# Editing a nanobody against a hibiscus leucine-rich repeat protein

The target is the leucine-rich repeat-containing N-terminal plant-type domain-containing protein of *Hibiscus trionum*.

Target sequence: MQLSAFLFLSTMAVCMENNDDPLFQLNDDVLGLIAFKSRIKDPFSYLDSWDEDDSSSCSWRFVRCNPFNGRVLEISLNGLGLSGKIGKGLQKLKYLKVLSLVHNDFNGSIDKLGSVRTYI

Starting nanobody, numbered sequentially along the chain: QVQLQESGGGLVQPGGSLRLSCAASGDIFRFYTPGWYRQAPGHQRELVAVKFGKKSSIYTESVKGRFTISRDNARKMVYLQMNSLKPEDTAVYYCNAAEGGFDVGSEGRESYWGQGTQVTVSS

The two are predicted to dock like this:
């Protein structure tokens, strides 16, 4: 019984172990980022590491996750020659705190993303 | 406390193979980007390989086609298979787990390093 002071966290750890870790659930972040990727042009193939067959986006290029819940915390796509429309798919990133898309050729408006700090 | 431990280094003849292993004390490779670096005496540490997700990897030019990075998240392991080894591959090899991915021009990121394992390729 190696439970921490956070019994809730111990319960989540047990569920994760039964289902091969916290990535067992289809990661909405993966789906969200793949949808976002599908709406943009990436002429230099910077986003090739973003693969829909992955169970987690946490080791993808330009993606940073919270190590305690495995959810995407920050996306930084700066100066990559990207273009196209933004805003679709990013709503699935429920724990996103920072979105940086500076020095690209994106167009369109971003839907409200709650408390996300956005740099475009 | 995150710890990375390399193993599998040693002495090998040119043309030989070695498999390096990196064991993590926790689930760090599920949340950080695994990589291998190397440093020869008198040289700066250089990137060897990075594993981005399940299928995507990058390699330094001198090892492409000879080295393969792989991961096993369930066992908390990252590997470097090194084939067709050359004397210029002689170095201390370091396992790395980086917060986020690597790219040119990114601000510094937190990363964790192993202590290194020596690979020596000599006739």
């Amino acid at each position: 019984m190696q439970l921490s002071a956070f019994l809730f966290l111990s319960t989540m750890a047990v569920c994760m172990e039964n289902n091969d870790d916290p990535l067992f659930q289809l990661n909405d972040d993966v789906l969200g980022l793949i949808a976002f990727k599908s709406r943009i042009k990436d002429p230099f193939s910077y986003l090739d590491s973003w693969d829909e067959d992955d169970s987690s986006s946490c080791s993808w290029r330009f993606v940073r996750c919270n190590p305690f819940n495995g959810r995407v915390l920050e996306i930084s796509l700066n100066g990559l020659g990207l273009s196209g429309k933004i805003g679709k798919g990013l709503q699935k990133l429920k724990y996103l705190k920072v979105l940086s898309l500076v020095h690209n050729d994106f167009n369109g408006s971003i839907d409200k993303l709650g408390s996300v700090r956005t740099y475009i | 406390q995150v710890q990375l431990q390399e193993s599998g280094g040693g002495l090998v003849q040119p043309g030989g193979s070695l498999r390096l292993s990196c064991a993590a004390s926790g689930d760090i490779f599920r949340f950080y980007t695994p990589g291998w670096y190397r440093q020869a005496p008198g040289h700066q540490r250089e990137l060897v390989a990075v594993k981005f997700g399940k299928k995507s990897s990058i390699y330094t030019e001198s090892v492409k086609g000879r080295f393969t990075i792989s991961r096993d998240n369930a066992r908390k392991m990252v590997y470097l298979q090194m084939n067709s080894l050359k004397p210029e591959d002689t170095a201390v090899y370091y396992c790395n787990a980086a917060e986020g991915g690597f790219d040119v021009g990114s601000e510094g990121r937190e990363s964790y390093w192993g202590q290194g394992t020596q690979v020596t390729v000599s006739s």

Every structure and binding effect described here is computed, not measured.

## 1. S56G

What does S56G do to a CDR2 serine resting against target S49? It is predicted to improve binding, making this variant the incumbent, the design that receives the next edit. Glycine only grazes S49, binder F52 leaves that residue, and binder S106 gains a hydrogen bond to target E74. The benefit may come indirectly, from the loops resettling.

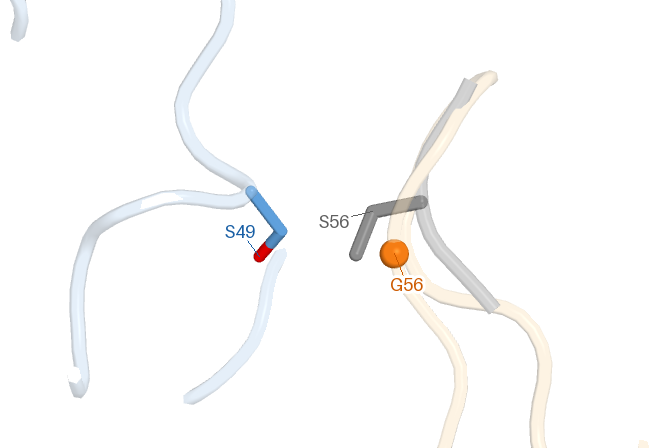
S56G beside target S49, with the old side chain gray, the new residue orange and the target blue. Only one of the repeated predictions is pictured each time, with dashes for its possible hydrogen bonds; the text follows the consensus of the predictions, so the two can differ.

## 2. G101M and E110L

In CDR3, G101 brushes target V63 and E110 has no lasting contact, so how does G101M with E110L fare? The variant outperforms the incumbent in silico, and both edits stay. Methionine spreads across target F62, V63, R64, E74 and S76, while binder V104 withdraws from that patch. Covering it may help, though neither edit is tested alone.

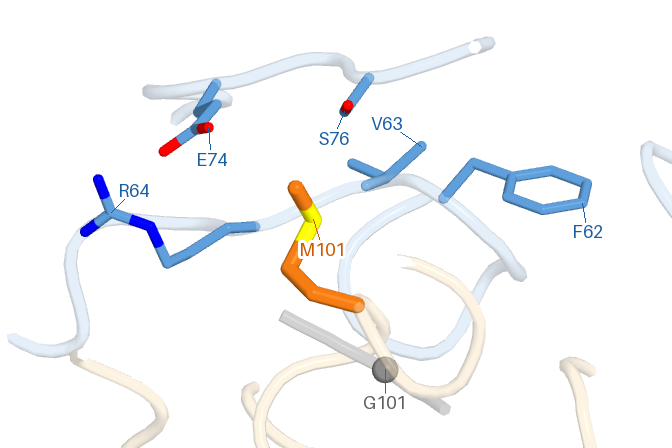
G101M with target F62, V63, R64, E74 and S76.

## 3. Y32D

What happens when Y32D puts an acid in place of the CDR1 ring lying against target P67? The calculation strongly disfavors it, and the edit is dropped. The binder can no longer be placed reliably, perhaps because a charge is costly beside a nonpolar proline.

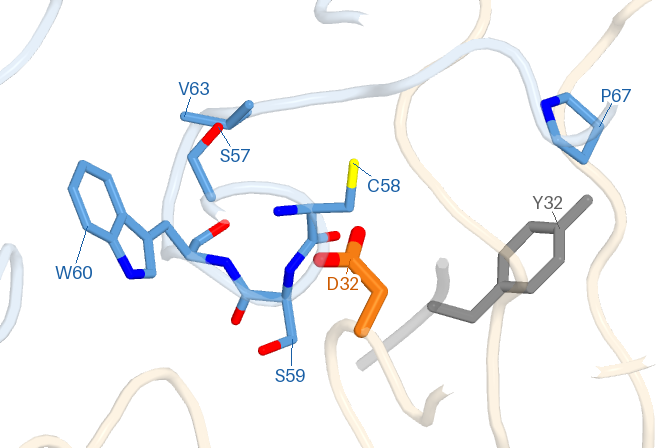
Y32D overlaid on the earlier pose, near target C58, S59 and P67.

## 4. Y32L and E99I

Binder Y32 still meets target P67, and E99 in CDR3 leans on target R64; what about Y32L with E99I? This variant is predicted to bind more tightly and becomes the incumbent.

The pose shifts: L32 makes only glancing contact, while I99 touches both R64 and P67. Binder I28 gains target P67 and F68, and binder F31 gains target C58, as hydrogen bonds to target S56 and S59 disappear. Together the edits seem to trade polar contacts for nonpolar packing.

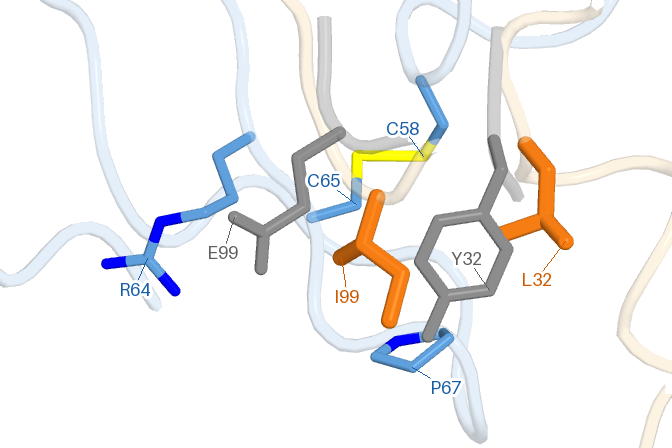
E99I and Y32L with target C58, R64, C65 and P67.

## 5. G53S

The backbone of G53 in CDR2 hydrogen-bonds to target S59, so what follows from G53S? It is predicted to impair binding severely, and glycine stays. No dependable pose emerges. This close approach probably needs glycine's small size or its unusual backbone angles.

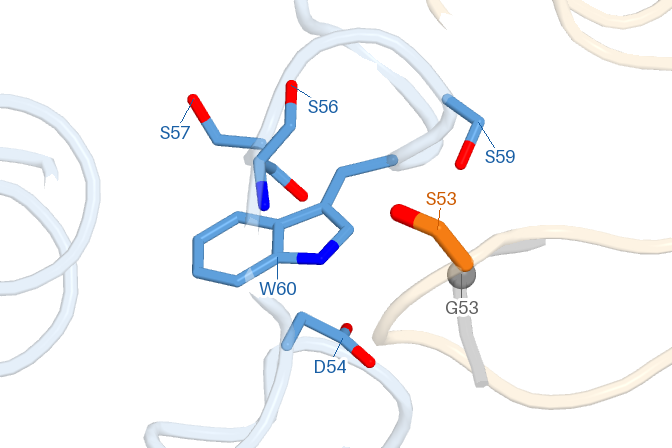
G53S overlaid on the earlier pose, near target D54, S59 and W60.

## 6. I28V and I58W

How do I28V and I58W fare, given that I28 in CDR1 touches target P67 and F68, and I58 in CDR2 touches target R61? The variant ties with the incumbent in silico and is not kept. Valine preserves its contacts, while tryptophan finds no stable partner. The contact between I58 and R61 may therefore be dispensable.

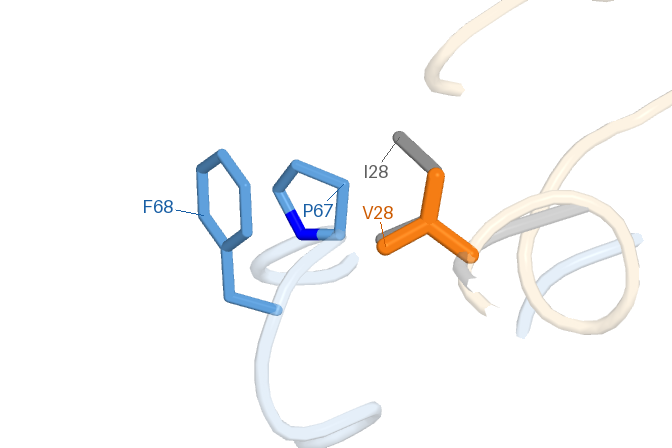
I28V with target P67 and F68.

## 7. F52K and F102S

F52 in CDR2 rests on target R61, and F102 in CDR3 now covers target F62, V63, R64, E74 and S76. What comes of F52K with F102S? The variant underperforms badly in silico and is discarded. The binder docks differently, with K52 against target S59 and S102 only skimming the surface. Losing both rings likely removes important packing, and R61 may repel the lysine.

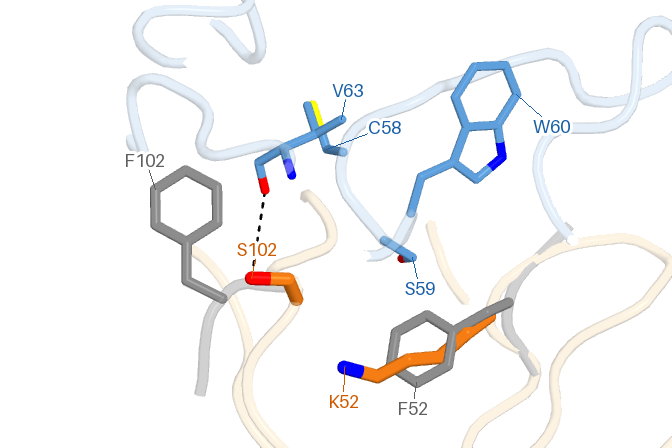
F102S and F52K in the new pose, with target C58, S59, W60 and V63.

## 8. K55N and F102M

With K55 in CDR2 salt-bridged to target D51, and binder F102 on the patch around target V63, what do K55N and F102M bring? They are predicted to impair binding, so the incumbent stands. Asparagine swaps the salt bridge for a hydrogen bond, and methionine fails to hold the patch. Either loss could explain the result, despite a new contact between binder F31 and target L26.

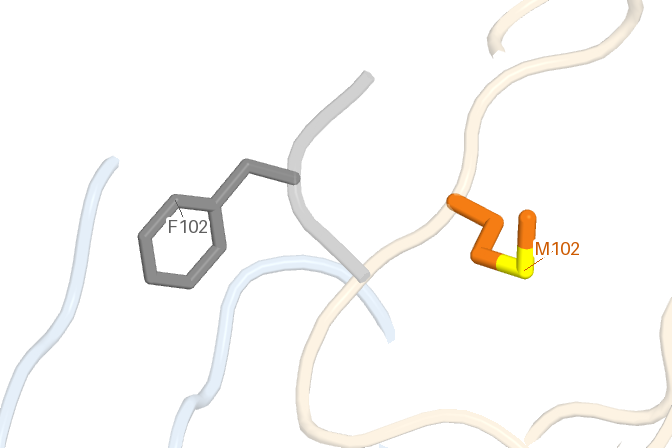
F102M, with no target residue near enough to draw.

## 9. K54R and E107P

K54 in CDR2 contacts target D53 and D54, whereas E107 in CDR3 has no regular partner; how does K54R with E107P compare? The calculation favors the pair, and both are carried forward. Arginine forms salt bridges with target D51 and D53, proline stays clear of the target, and binder R109 no longer sits near the like-charged target R64. Arginine's broad charged group plausibly suits this acidic loop, though proline may contribute by reshaping CDR3.

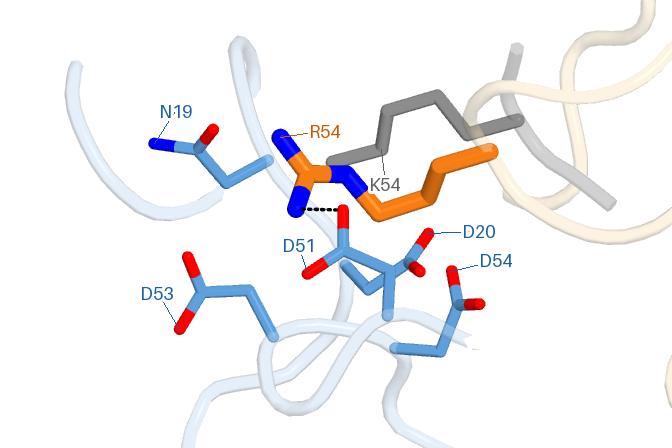
K54R with target D51, D53 and D54.

## 10. R30D and F102P

What if R30D, at a CDR1 position now without lasting contact, accompanies F102P, which replaces the ring on the target's V63 patch? The variant is predicted to bind more weakly and is set aside. Neither new residue engages the target. Binder M101 loses its backbone hydrogen bond with target F62, and binder V104 leaves target R61, suggesting that proline distorts the loop as well as removing the ring.

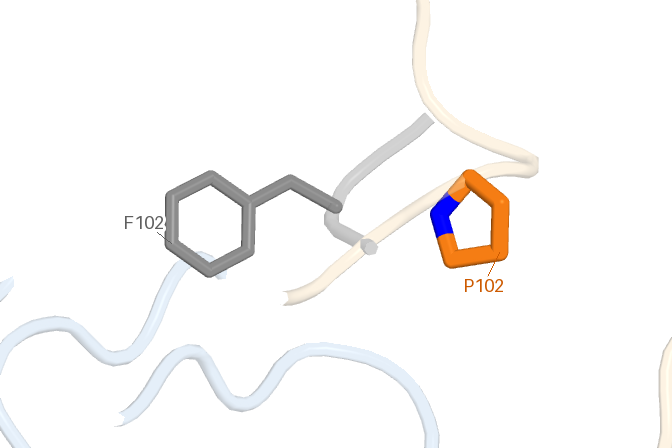
F102P, with no target residue within drawing distance.

## 11. M101Y

Binder M101 now holds target F62 backbone to backbone, so what does M101Y do? Predicted binding is essentially unchanged, and methionine remains. Tyrosine keeps the hydrogen bond, although binder I58 and V104 lose target R61. In this pose, the backbone here appears to matter more than the side chain.

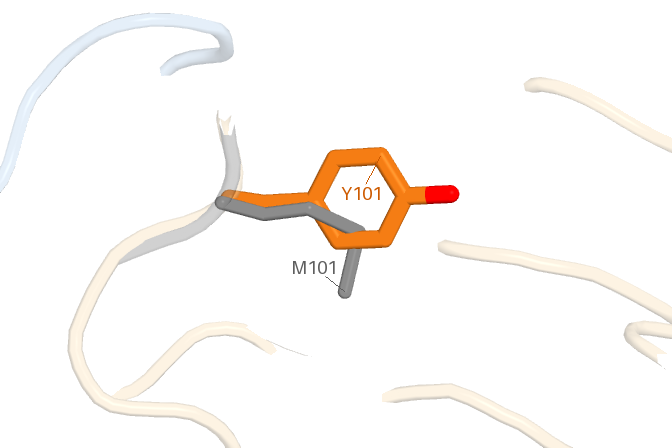
M101Y, with no target residue close enough to show.

## 12. F52Q and G100W

Binder F52 lies against target R61, and G100 in CDR3 grazes target V63 and R64; where do F52Q and G100W lead? The pair is strongly disfavored by the calculation and dropped. Both positions keep their neighbors, but the backbone pairings of binder G53 with target S59 and binder M101 with target F62 vanish. The edits may push both loops out of alignment.

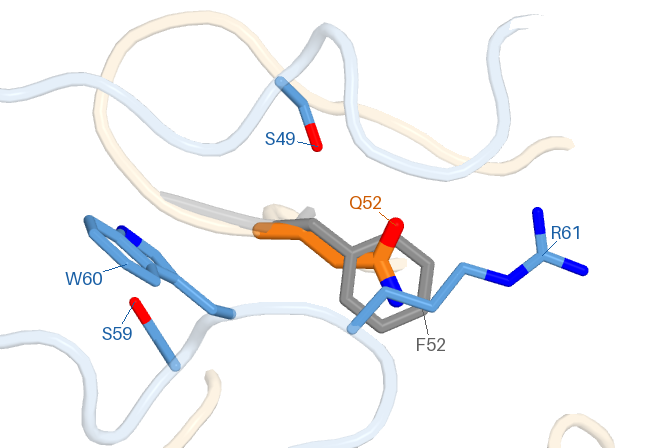
F52Q with target S49, S59, W60 and R61.

## 13. F31R and R54H

F31 in CDR1 nestles among target C58, P67, N69 and G70, while binder R54 bridges target D51 and D53. What is the effect of F31R with R54H? The variant is predicted to bind far more weakly, leaving the incumbent in place. R31 gains hydrogen bonds to the backbone of target P67 and F68, but H54 keeps only its backbone bond to target D54. The lost salt bridges, the lost aromatic packing or both probably outweigh that gain.

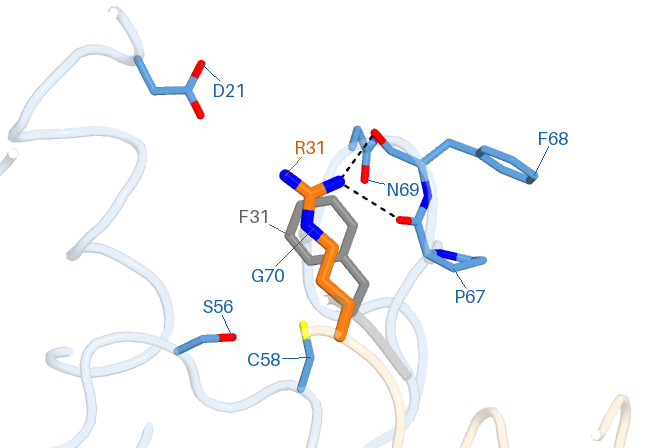
F31R with target C58, P67, F68, N69 and G70.

## 14. R30H and G53F

How does R30H with G53F fare, when binder R30 is unengaged and binder G53 is bonded to target S59? It underperforms by a wide margin in silico, and neither edit is kept. There is no trustworthy pose to inspect, but the resemblance to G53S points to the loss of glycine.

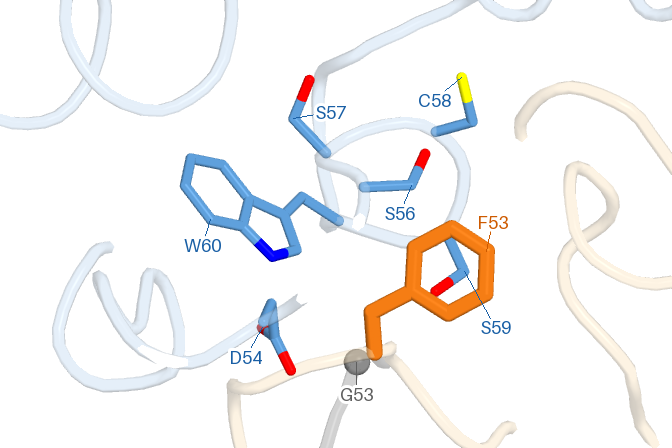
G53F overlaid on the earlier pose, near target D54, S59 and W60.

## 15. F31Y and G100E

Binder F31 sits against the target's P67 loop, and binder G100 lightly touches target V63 and R64, so what about F31Y with G100E? The pair is predicted to impair binding greatly and is rejected. Tyrosine retains the ring's contacts, and glutamate forms a salt bridge with R64. However, binder M101 loses its backbone bond to target F62, and binder R109 approaches R64. As with G100W, a side chain here may dislodge CDR3, though the tyrosine could share the blame.

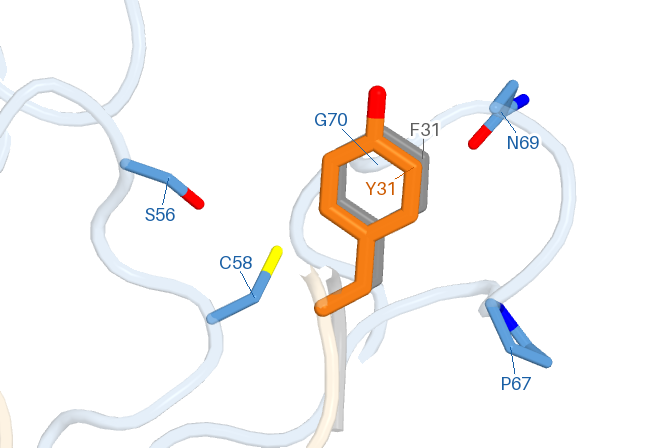
F31Y with target C58, P67, N69 and G70.

## 16. F52S

What does F52S alone do, replacing the binder ring that rests on target R61? The calculation heavily disfavors it, so phenylalanine stays. Serine hydrogen-bonds to the backbone of target S59 and R61, yet binder G53 loses its backbone pairing with S59. The ring may serve partly to position the neighboring glycine.

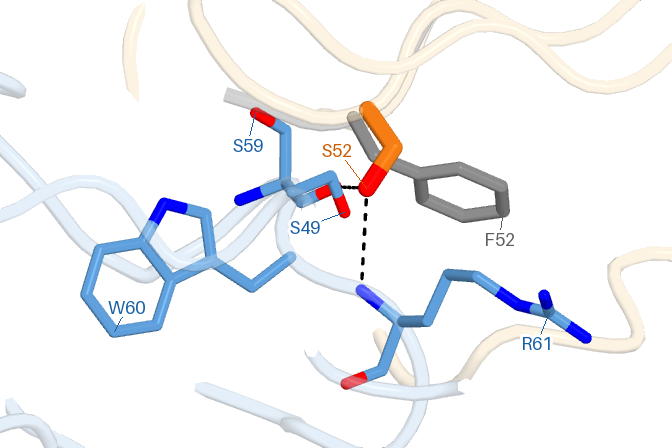
F52S with target S49, S59, W60 and R61.

## 17. F52Y and F102Y

What if F52Y and F102Y add a hydroxyl to each of the binder rings on target R61 and the V63 patch? The variant underperforms in silico and is not adopted. Y52 keeps R61 and Y102 keeps the patch except for V63, while binder V104 loses R61. One or both sites may accommodate a polar tip poorly.

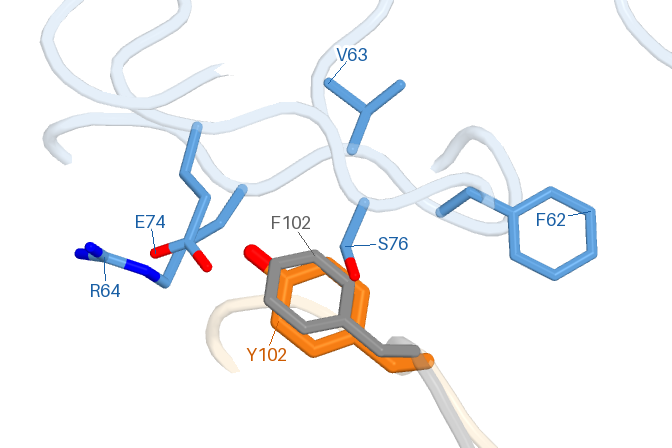
F102Y with target F62, V63, R64, E74 and S76.

## 18. I99V

Binder I99 touches target P67; what happens when I99V shortens it? The calculation has no clear preference, and isoleucine is retained. Valine contacts both P67 and target R64, so a smaller branched side chain appears sufficient.

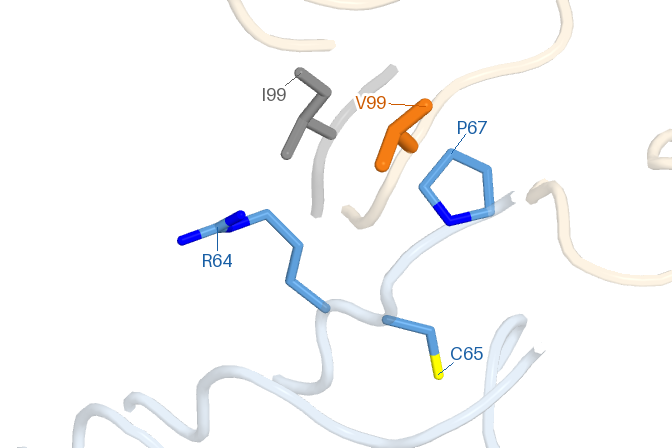
I99V with target R64, C65 and P67.

## What this target wants from a binder

The best design carries S56G, G101M, E110L, Y32L, E99I, K54R and E107P. Its interface is confidently modelled, and it is predicted to bind far more tightly than the start.

Final sequence: QVQLQESGGGLVQPGGSLRLSCAASGDIFRFLTPGWYRQAPGHQRELVAVKFGRKGSIYTESVKGRFTISRDNARKMVYLQMNSLKPEDTAVYYCNAAIGMFDVGSPGRLSYWGQGTQVTVSS

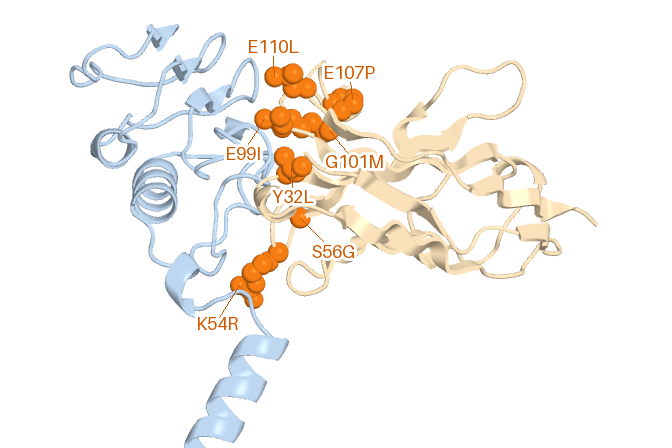
The final complex, with the target pale blue, the binder pale orange and side chains that differ from the start as orange spheres.

The predictions favor positive side chains at binder positions 54 and 55, arginine and lysine here, facing the target's acidic D51, D53 and D54. Around target P67 they favor nonpolar packing, with phenylalanine at binder position 31 and isoleucine or valine at 28 and 99. They also favor phenylalanine at binder position 52, against target R61, and at 102, across the target's V63 patch. Many of these preferences, including those at 31, 54, 55 and 102, rest on paired edits.

Backbone hydrogen bonds from binder G53 to target S59 and from binder position 101 to target F62 appear to hold the loops in place. The calculations accordingly favor glycine at 53 and probably 100, while accepting methionine or tyrosine at 101. They argue against aspartate at binder position 32, against replacing the interface phenylalanines, and against gaining a polar contact at the cost of either backbone pairing.